Nanobody variants against an FkbM family methyltransferase

The starting design is a nanobody modelled against an FkbM family methyltransferase from Phaeodactylibacter sp. All structures and binding outcomes here come from computation, not measurement.

Starting design: EVQLVESGGGVVQPGGSLRLSCAASGFTLSMSRMYWYRQAAGIERELIASISAIGHINYVDSVKGRFTISRDNSENTMYLQMNSLRAEDTGLYYCAKHRRTRNPLNPRGLTSYHVWGQGTLVTVSS

Target: MLSEERPHRLQRIWGRLGANRAAFRRICRSNGIALAYSRQRDGLGVLREIFSSRVYANYFPFYEDAAIVDIGAHYGYFSIFASLNAGAEATIIAVEPSQHNYNVLRRNIQDSKVENAYPIRAAVSGQSGEADLFLGRHANHSLFREGMGPVETEKVRSLTLDSLLQEQDLEEVDFLKLDCEGAEYPILLEAGPALLDRITTISLEFHDLKRPDYTGLALARHLKAHGFVIAEFNHSPTVQNRNYGFMVATKALG

A model of the two together, with the target as the first chain:
């Protein structure tokens, strides 16, 4: 169970938390899954985006043997969605660097009786080795300290995307999901053409950082130069999240 | 339960043509990535062509321009049209699909294995 704060005005918060938990469980029941409820992020909101609004479905590989890689899998909501929608012969690699999130990810996979999603505790970045994971509030963990203030760290094994694919014996990736709080840049900008040729669709959340070339626009230019069409590109509509956005890049069929 | 049955092999003169079939059962062929392999005597099976569920096709250089992979989804069947056949194309031809399982020697990793058909023999006699 994800423990969370006792904020000011507890009566209002407890009332909201109870209604949200009930709605969360209803969505899980109607999809035949069992997930740990999260108060640290809008877990109900994320669950609704994935399972009700089906925001990943437009370019999702609804075929039997899809190879799907979920970088920054968090609690596994997308990975479990992918298992349900791609079917039993698909392979879903779910990579999560946080020990806490990884434990929840594993539990959610087990409790939902998903047999083709494979959780891996690691960070994916531009270098293999060991990395410091900077632990943020509300489980927003990053390999980049920028903008986080004084934070705790934990050690985690780091892999390049190429190393991950080699270790999992994957020659092709049909759908690559990236939600990794800034690591999308070293992962994609440092990927060689041969690696990018092996990927059909990339769905990513990006955060425009203050560093040069660490922006969603720079990623889009890079991917277009390597044969992808940018099918979706949106910044968040809210002012406080204006540097946050979402992109889908996919290859022309040929 | 998954089965693949190849057919269409035979004896042909150099420069001739053959069309191989791969009939699938136990799964939907159009929803899977499918492969053609061949094996000449004394060497390992080699990948020669593949087709993804969305129709993306790859060929190895030695057959590119001469071989064409296709499928008929209503018959759950994949084909390999082989033109301009050469003596070095002689061998046993297999269709295949991949499956993945946990690596028994490393439980954190995966390993791929093939589901094969019985093969169909192609002989290009000079």
């Amino acid at each position: 169970m994800l423990s969370e704060e006792r904020p000011h005005r507890l009566q209002r918060i407890w009332g909201r938390l109870g209604a949200n938990r009930a709605a969360f469980r209803r969505i899980c029941r109607s999809n035949g899954i069992a997930l740990a409820y999260s108060r640290q992020r809008d877990g109900l909101g994320v669950l609704r985006e994935i399972f009700s609004s089906r925001v990943y479905a437009n370019y999702f590989p609804f075929y039997e043997d899809a190879a799907i890689v979920d970088i920054g899998a968090h609690y596994g909501y997308f990975s479990i969605f992918a298992s349900l929608n791609a079917g039993a012969e698909a392979t879903i690699i779910a990579v999560e660097p946080s020990q806490h999130n990884y434990n929840v990810l594993r539990r959610n996979i087990q409790d939902s009786k998903v047999e083709n999603a494979y959780p891996i505790r690691a960070a994916v970045s531009g270098q293999s080795g060991e990395a410091d994971l900077f632990l943020g509030r509300h489980a927003n963990h990053s390999l980049f300290r920028e903008g986080m203030g004084p934070v705790e760290t934990e050690k985690v094994r780091s892999l390049t995307l190429d190393s991950l694919l080699q270790e999992q014996d994957l020659e092709e990736v049909d759908f690559l999901k990236l939600d990794c709080e800034g690591a999308e840049y070293p992962i994609l900008l440092e990927a060689g053409p041969a690696l990018l040729d092996r990927i059909t669709t990339i769905s990513l959340e990006f955060h425009d950082l203050k560093r040069p070339d660490y922006t969603g626009l720079a990623l889009a230019r890079h991917l277009k130069a390597h044969g992808f069409v940018i099918a979706e590109f949106n910044h968040s509509p809210t002012v406080q999240n204006r540097n946050y956005g979402f992109m889908v890049a996919t290859k022309a069929l040929g | 339960e998954v089965q693949l049955v190849e057919s269409g092999g035979g004896v042909v003169q150099p420069g001739g043509s053959l069309r191989l079939s791969c009939a699938a059962s136990g799964f939907t062929l159009s929803m899977s990535r499918m492969y053609w392999y061949r094996q000449a005597a004394g060497i390992e099976r080699e990948l020669i062509a593949s087709i993804s569920a969305i129709g993306h096709i790859n060929y190895v250089d030695s057959v590119k321009g001469r071989f064409t992979i296709s499928r008929d989804n209503s018959e759950n069947t994949m084909y390999l049209q082989m033109n301009s056949l050469r003596a070095e194309d002689t061998g046993l031809y297999y269709c295949a699909k991949h499956r993945r399982t946990r690596n028994p020697l490393n439980p954190r990793g995966l390993t791929s294995y093939h589901v094969w058909g019985q093969g169909t023999l192609v002989t290009v006699s000079s």

Numbering is sequential along each chain. In the binder's CDR1 loop, Met31 rests on target Tyr63 and Glu64, while Arg33 pairs with target Asp174. CDR2 also leans on Tyr63. In CDR3, Lys97 and Arg99 form salt bridges with target Glu89, and Arg102 and Leu110 lie against target Tyr118. Each variant alters the current lead, the best binder design so far.

1. What does lysine in place of His98 do? This CDR3 histidine has no steady target contact. Result: The calculation favors the variant, which becomes the current lead. Lys98 forms a salt bridge with target Glu171, the likely source of the gain. Binder Thr28 and Leu110 also add contacts.

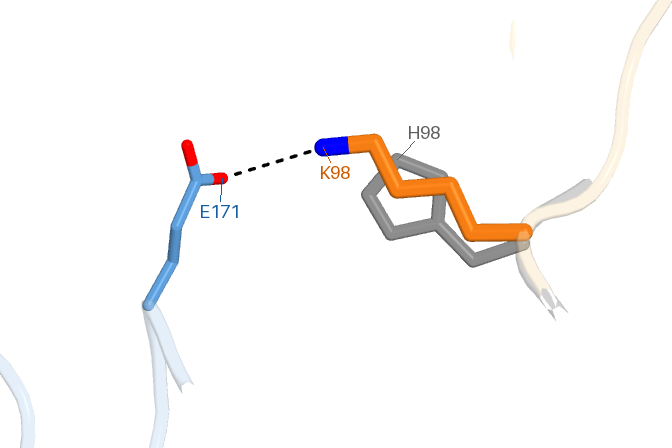
Lysine (orange) in place of His98 (gray), with target Glu171 (blue). Each close-up shows one of several predicted models, with close polar atoms joined by dashes; the text follows the consensus of the predictions, so the two can differ.

2. What about leucine in place of Ile54, which meets target Tyr63 from CDR2? Result: The calculation is indifferent, and Ile54 stays. Leucine touches the same ring, as might be expected of a similar hydrophobic side chain.

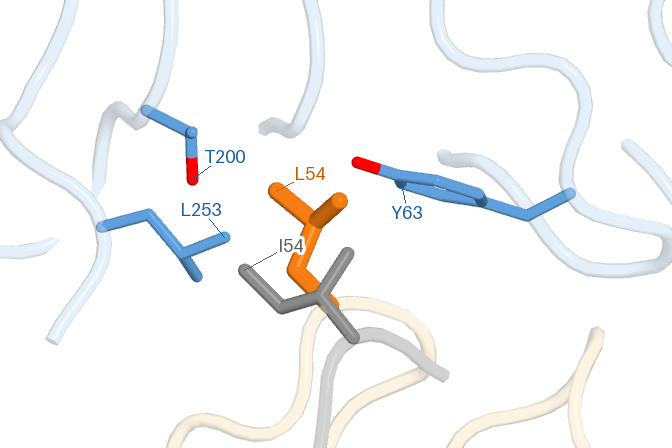
Leucine in place of Ile54, with target Tyr63, Thr200 and Leu253.

3. How does glutamine in place of Gly109 fare? This CDR3 glycine grazes target Glu167 and Gln168. Result: The variant is about level with the lead and is set aside. Glutamine lies against Glu167 and binder Leu110 reaches target Ile93, but binder Arg108 loses a backbone hydrogen bond, perhaps cancelling those gains.

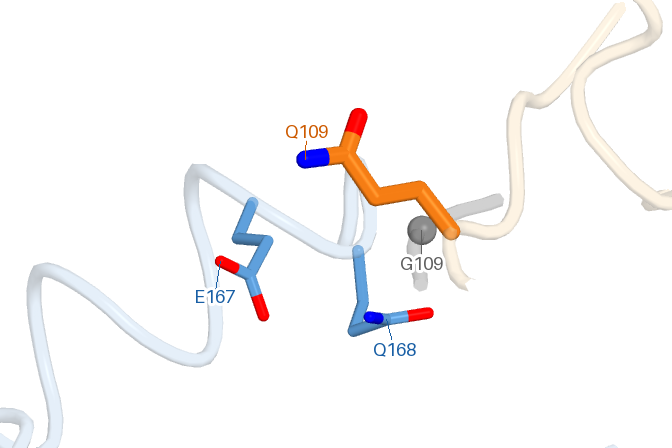
Glutamine in place of Gly109, with target Glu167 and Gln168.

4. What follows from arginine in place of Leu110? The leucine contacts target Tyr118 and Gln168, and its backbone bonds to that of target Glu167. Result: The substitution is strongly disfavored and dropped. No reliable pose emerges; a long, charged side chain probably fits poorly on this partly hydrophobic patch.

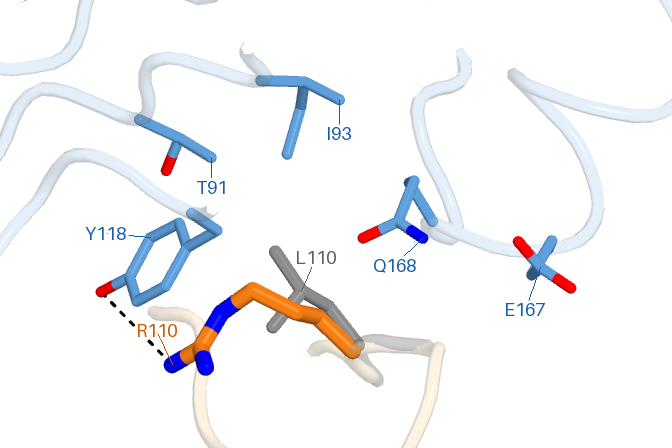
Arginine in place of Leu110, with target Ile93, Tyr118, Glu167 and Gln168.

5. What about histidine in place of Arg108? This CDR3 arginine sits against the like-charged target Arg157 and makes a backbone hydrogen bond with target Gln168. Result: The ranking hardly moves, so the lead stands. Histidine keeps both contacts, suggesting that easing the repulsion is not enough by itself.

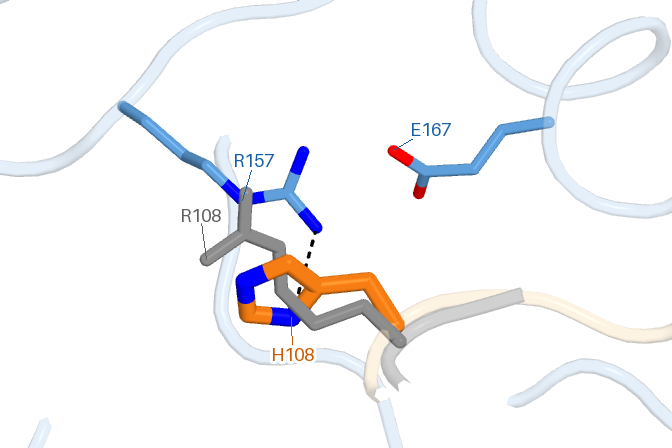
Histidine in place of Arg108, with target Arg157 and Glu167.

6. What happens with lysine in place of Arg33, methionine in place of Ala53 and proline in place of Leu110? On the target, Arg33 contacts Asp65 and Glu172, Ala53 meets Tyr63, and Leu110 touches Tyr118, Glu167 and Gln168. Result: The calculation strongly disfavors the trio, and none is kept. The binder cannot be placed with confidence. Proline may disrupt the backbone bond to Glu167, but any of the three could be responsible.

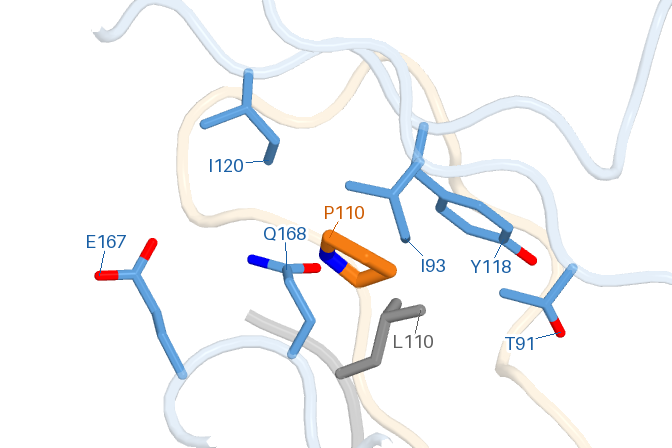
Proline in place of Leu110, with target Ile93, Tyr118, Glu167 and Gln168.

7. What happens with proline in place of Ile54, asparagine in place of Arg108 and arginine in place of Thr111? On the target, Ile54 touches Tyr63, Arg108 meets Arg157 and Gln168, and Thr111 brushes Asp169. Result: The combination is favored, and all three enter the lead. Pro54 still meets Tyr63, Asn108 keeps the Gln168 bond without crowding Arg157, and Arg111 only skims Asp169. Moving a positive charge toward an acidic neighbor may help, though the contributions cannot be separated here.

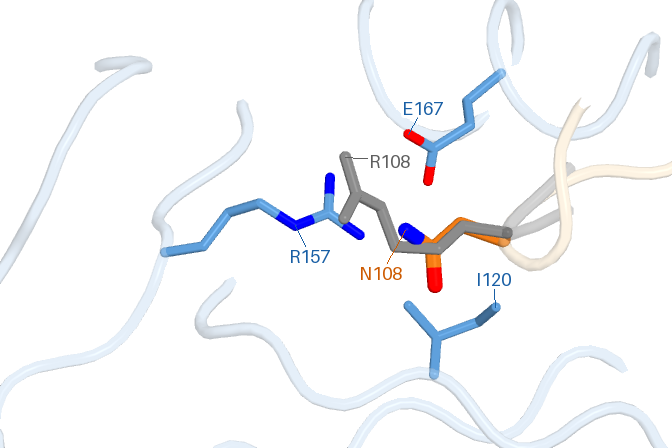
Asparagine in place of Arg108, with target Ile120, Arg157 and Glu167.

8. How does tyrosine in place of Arg33 fare? The arginine engages target Asp65 by a backbone hydrogen bond, Glu172 by packing and Asp174 by a salt bridge. Result: It is heavily disfavored, and arginine stays. Tyrosine reaches the same residues but offers Asp174 a neutral hydrogen bond, while binder Lys97 switches from target Glu89 to Asp65. This acidic cluster seems to prefer a positive partner.

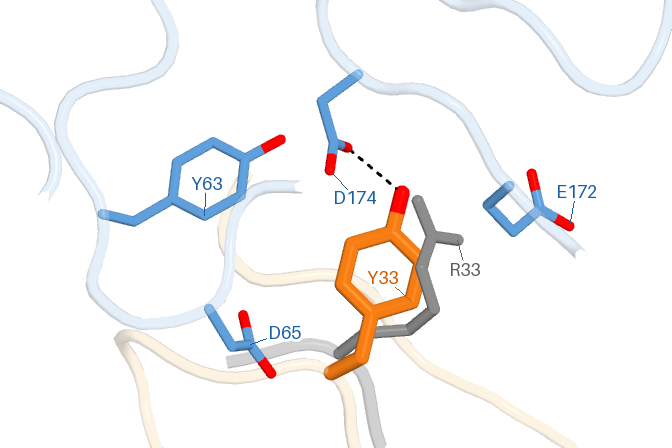
Tyrosine in place of Arg33, with target Tyr63, Asp65, Glu172 and Asp174.

9. What does glycine in place of Arg111 do, where CDR3 skims target Asp169? Result: The calculation disfavors it by a wide margin, leaving the lead unchanged. Glycine also scarcely reaches Asp169, and binder Ser112 loses a hydrogen bond to that residue's backbone, although binder His56 and Lys97 gain contacts. A floppier loop or lost long-range attraction could be the cause; the contacts alone do not settle it.

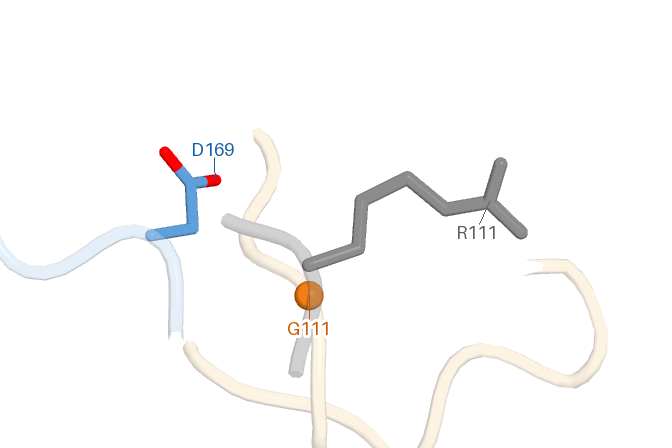
Glycine in place of Arg111, with target Asp169.

10. What about tyrosine in place of Lys98, the salt-bridge partner of target Glu171? Result: This variant is strongly disfavored, so lysine remains. Binder His56 gains contacts, but tyrosine, like histidine earlier, finds no lasting partner. That points to the charge pair as what matters here.

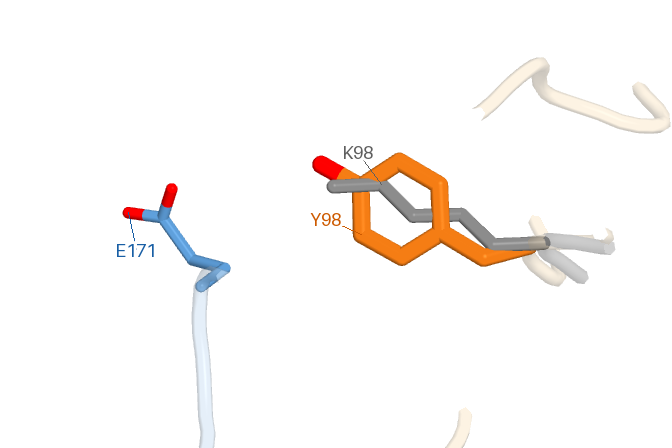
Tyrosine in place of Lys98, with target Glu171.

11. What follows from serine in place of Thr28, aspartate in place of Ser32 and serine in place of Arg111? All three touch the target lightly: Thr28 at Glu64, Ser32 at Glu64 and Asp65, and Arg111 at Asp169. Result: The set is heavily disfavored and discarded. Ser28 has no stable contact, Ser111 grazes Asp169, and Asp32 brings negative charge beside target Asp65 and Glu89. That repulsion, the loss of Arg111 or both may outweigh new hydrogen bonds to target Glu172.

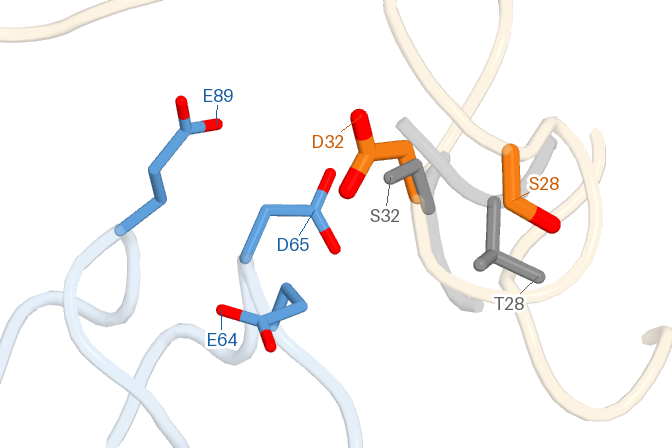
Aspartate in place of Ser32 and serine in place of Thr28, with target Glu64, Asp65 and Glu89.

12. How does serine in place of Asn108 fare? The asparagine makes a backbone hydrogen bond with target Gln168. Result: The calculation has no real preference, and asparagine stays. The bond persists, as with arginine and histidine, so it appears to depend little on the side chain.

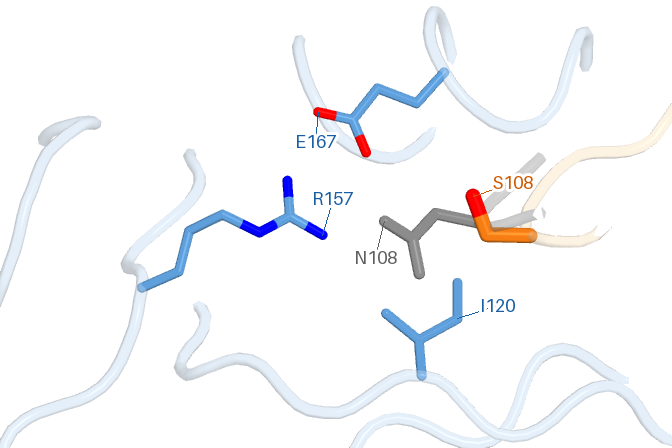
Serine in place of Asn108, with target Ile120, Arg157 and Glu167.

13. What does tyrosine in place of Ser32 do, where CDR1 brushes target Glu64 and Asp65? Result: The substitution is favored by the calculation and joins the lead. Tyrosine lies against both residues and target Glu89, to which it also hydrogen-bonds, and binder His56 reaches target Lys251. The ring probably fills space that serine leaves open, without adding negative charge.

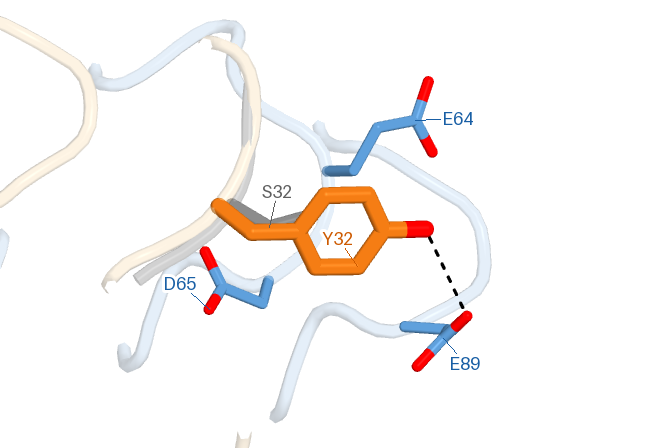
Tyrosine in place of Ser32, with target Glu64, Asp65 and Glu89.

14. What about serine in place of Met31? The methionine rests on target Tyr63 and Glu64, bonding backbone to backbone with the latter. Result: The variant is disfavored, and methionine stays. Serine preserves the Glu64 contacts but misses Tyr63, so lost hydrophobic packing is the likely cost.

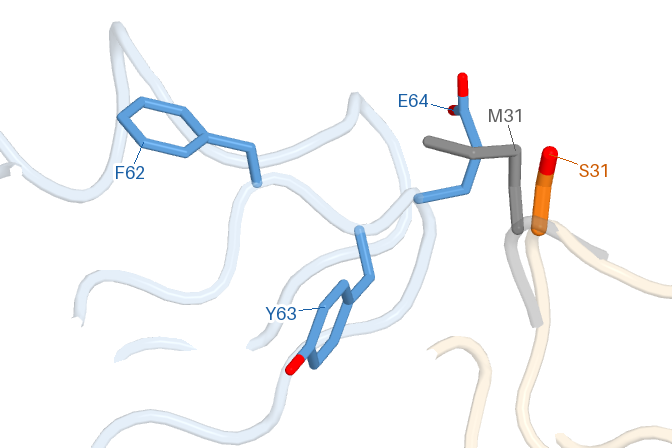
Serine in place of Met31, with target Phe62, Tyr63 and Glu64.

The best design overall is variant 13, carrying Tyr32, Pro54, Lys98, Asn108 and Arg111. The calculation strongly favors it over the start, and its interface is predicted with moderate confidence.

Final design: EVQLVESGGGVVQPGGSLRLSCAASGFTLSMYRMYWYRQAAGIERELIASISAPGHINYVDSVKGRFTISRDNSENTMYLQMNSLRAEDTGLYYCAKKRRTRNPLNPNGLRSYHVWGQGTLVTVSS

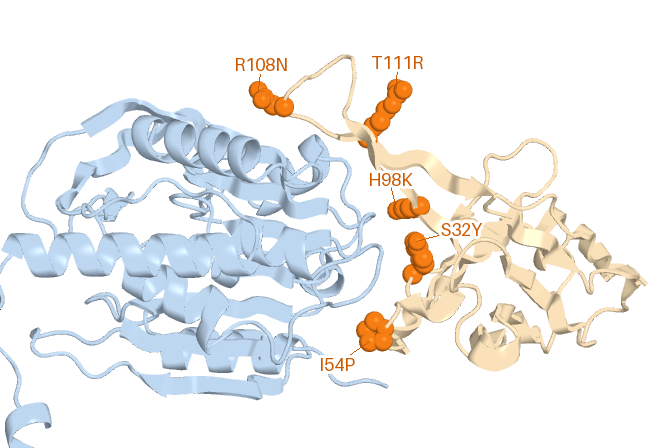
The final complex, with the target pale blue, the binder pale orange and side chains that differ from the start as orange spheres.

What does this target want from a binder? The predictions favor positive side chains facing its acidic loops: binder Arg33 at target Glu172 and Asp174, and binder Lys97 and Arg99 at target Glu89. They also favor binder Lys98, although its salt bridge is not seen in the final model, and Arg111 over glycine despite little direct contact.

For packing, they favor binder Met31 on target Tyr63, Tyr32 against target Glu64, Asp65 and Glu89, and Leu110 on target Ile93 and Tyr118. Binder position 54 accepts several nonpolar residues, and 108 several polar ones. The predictions argue against removing the charges at binder positions 33, 98 and 111, shrinking 31 to serine, putting arginine at 110 and, less certainly, placing an acid at 32 or proline at 110.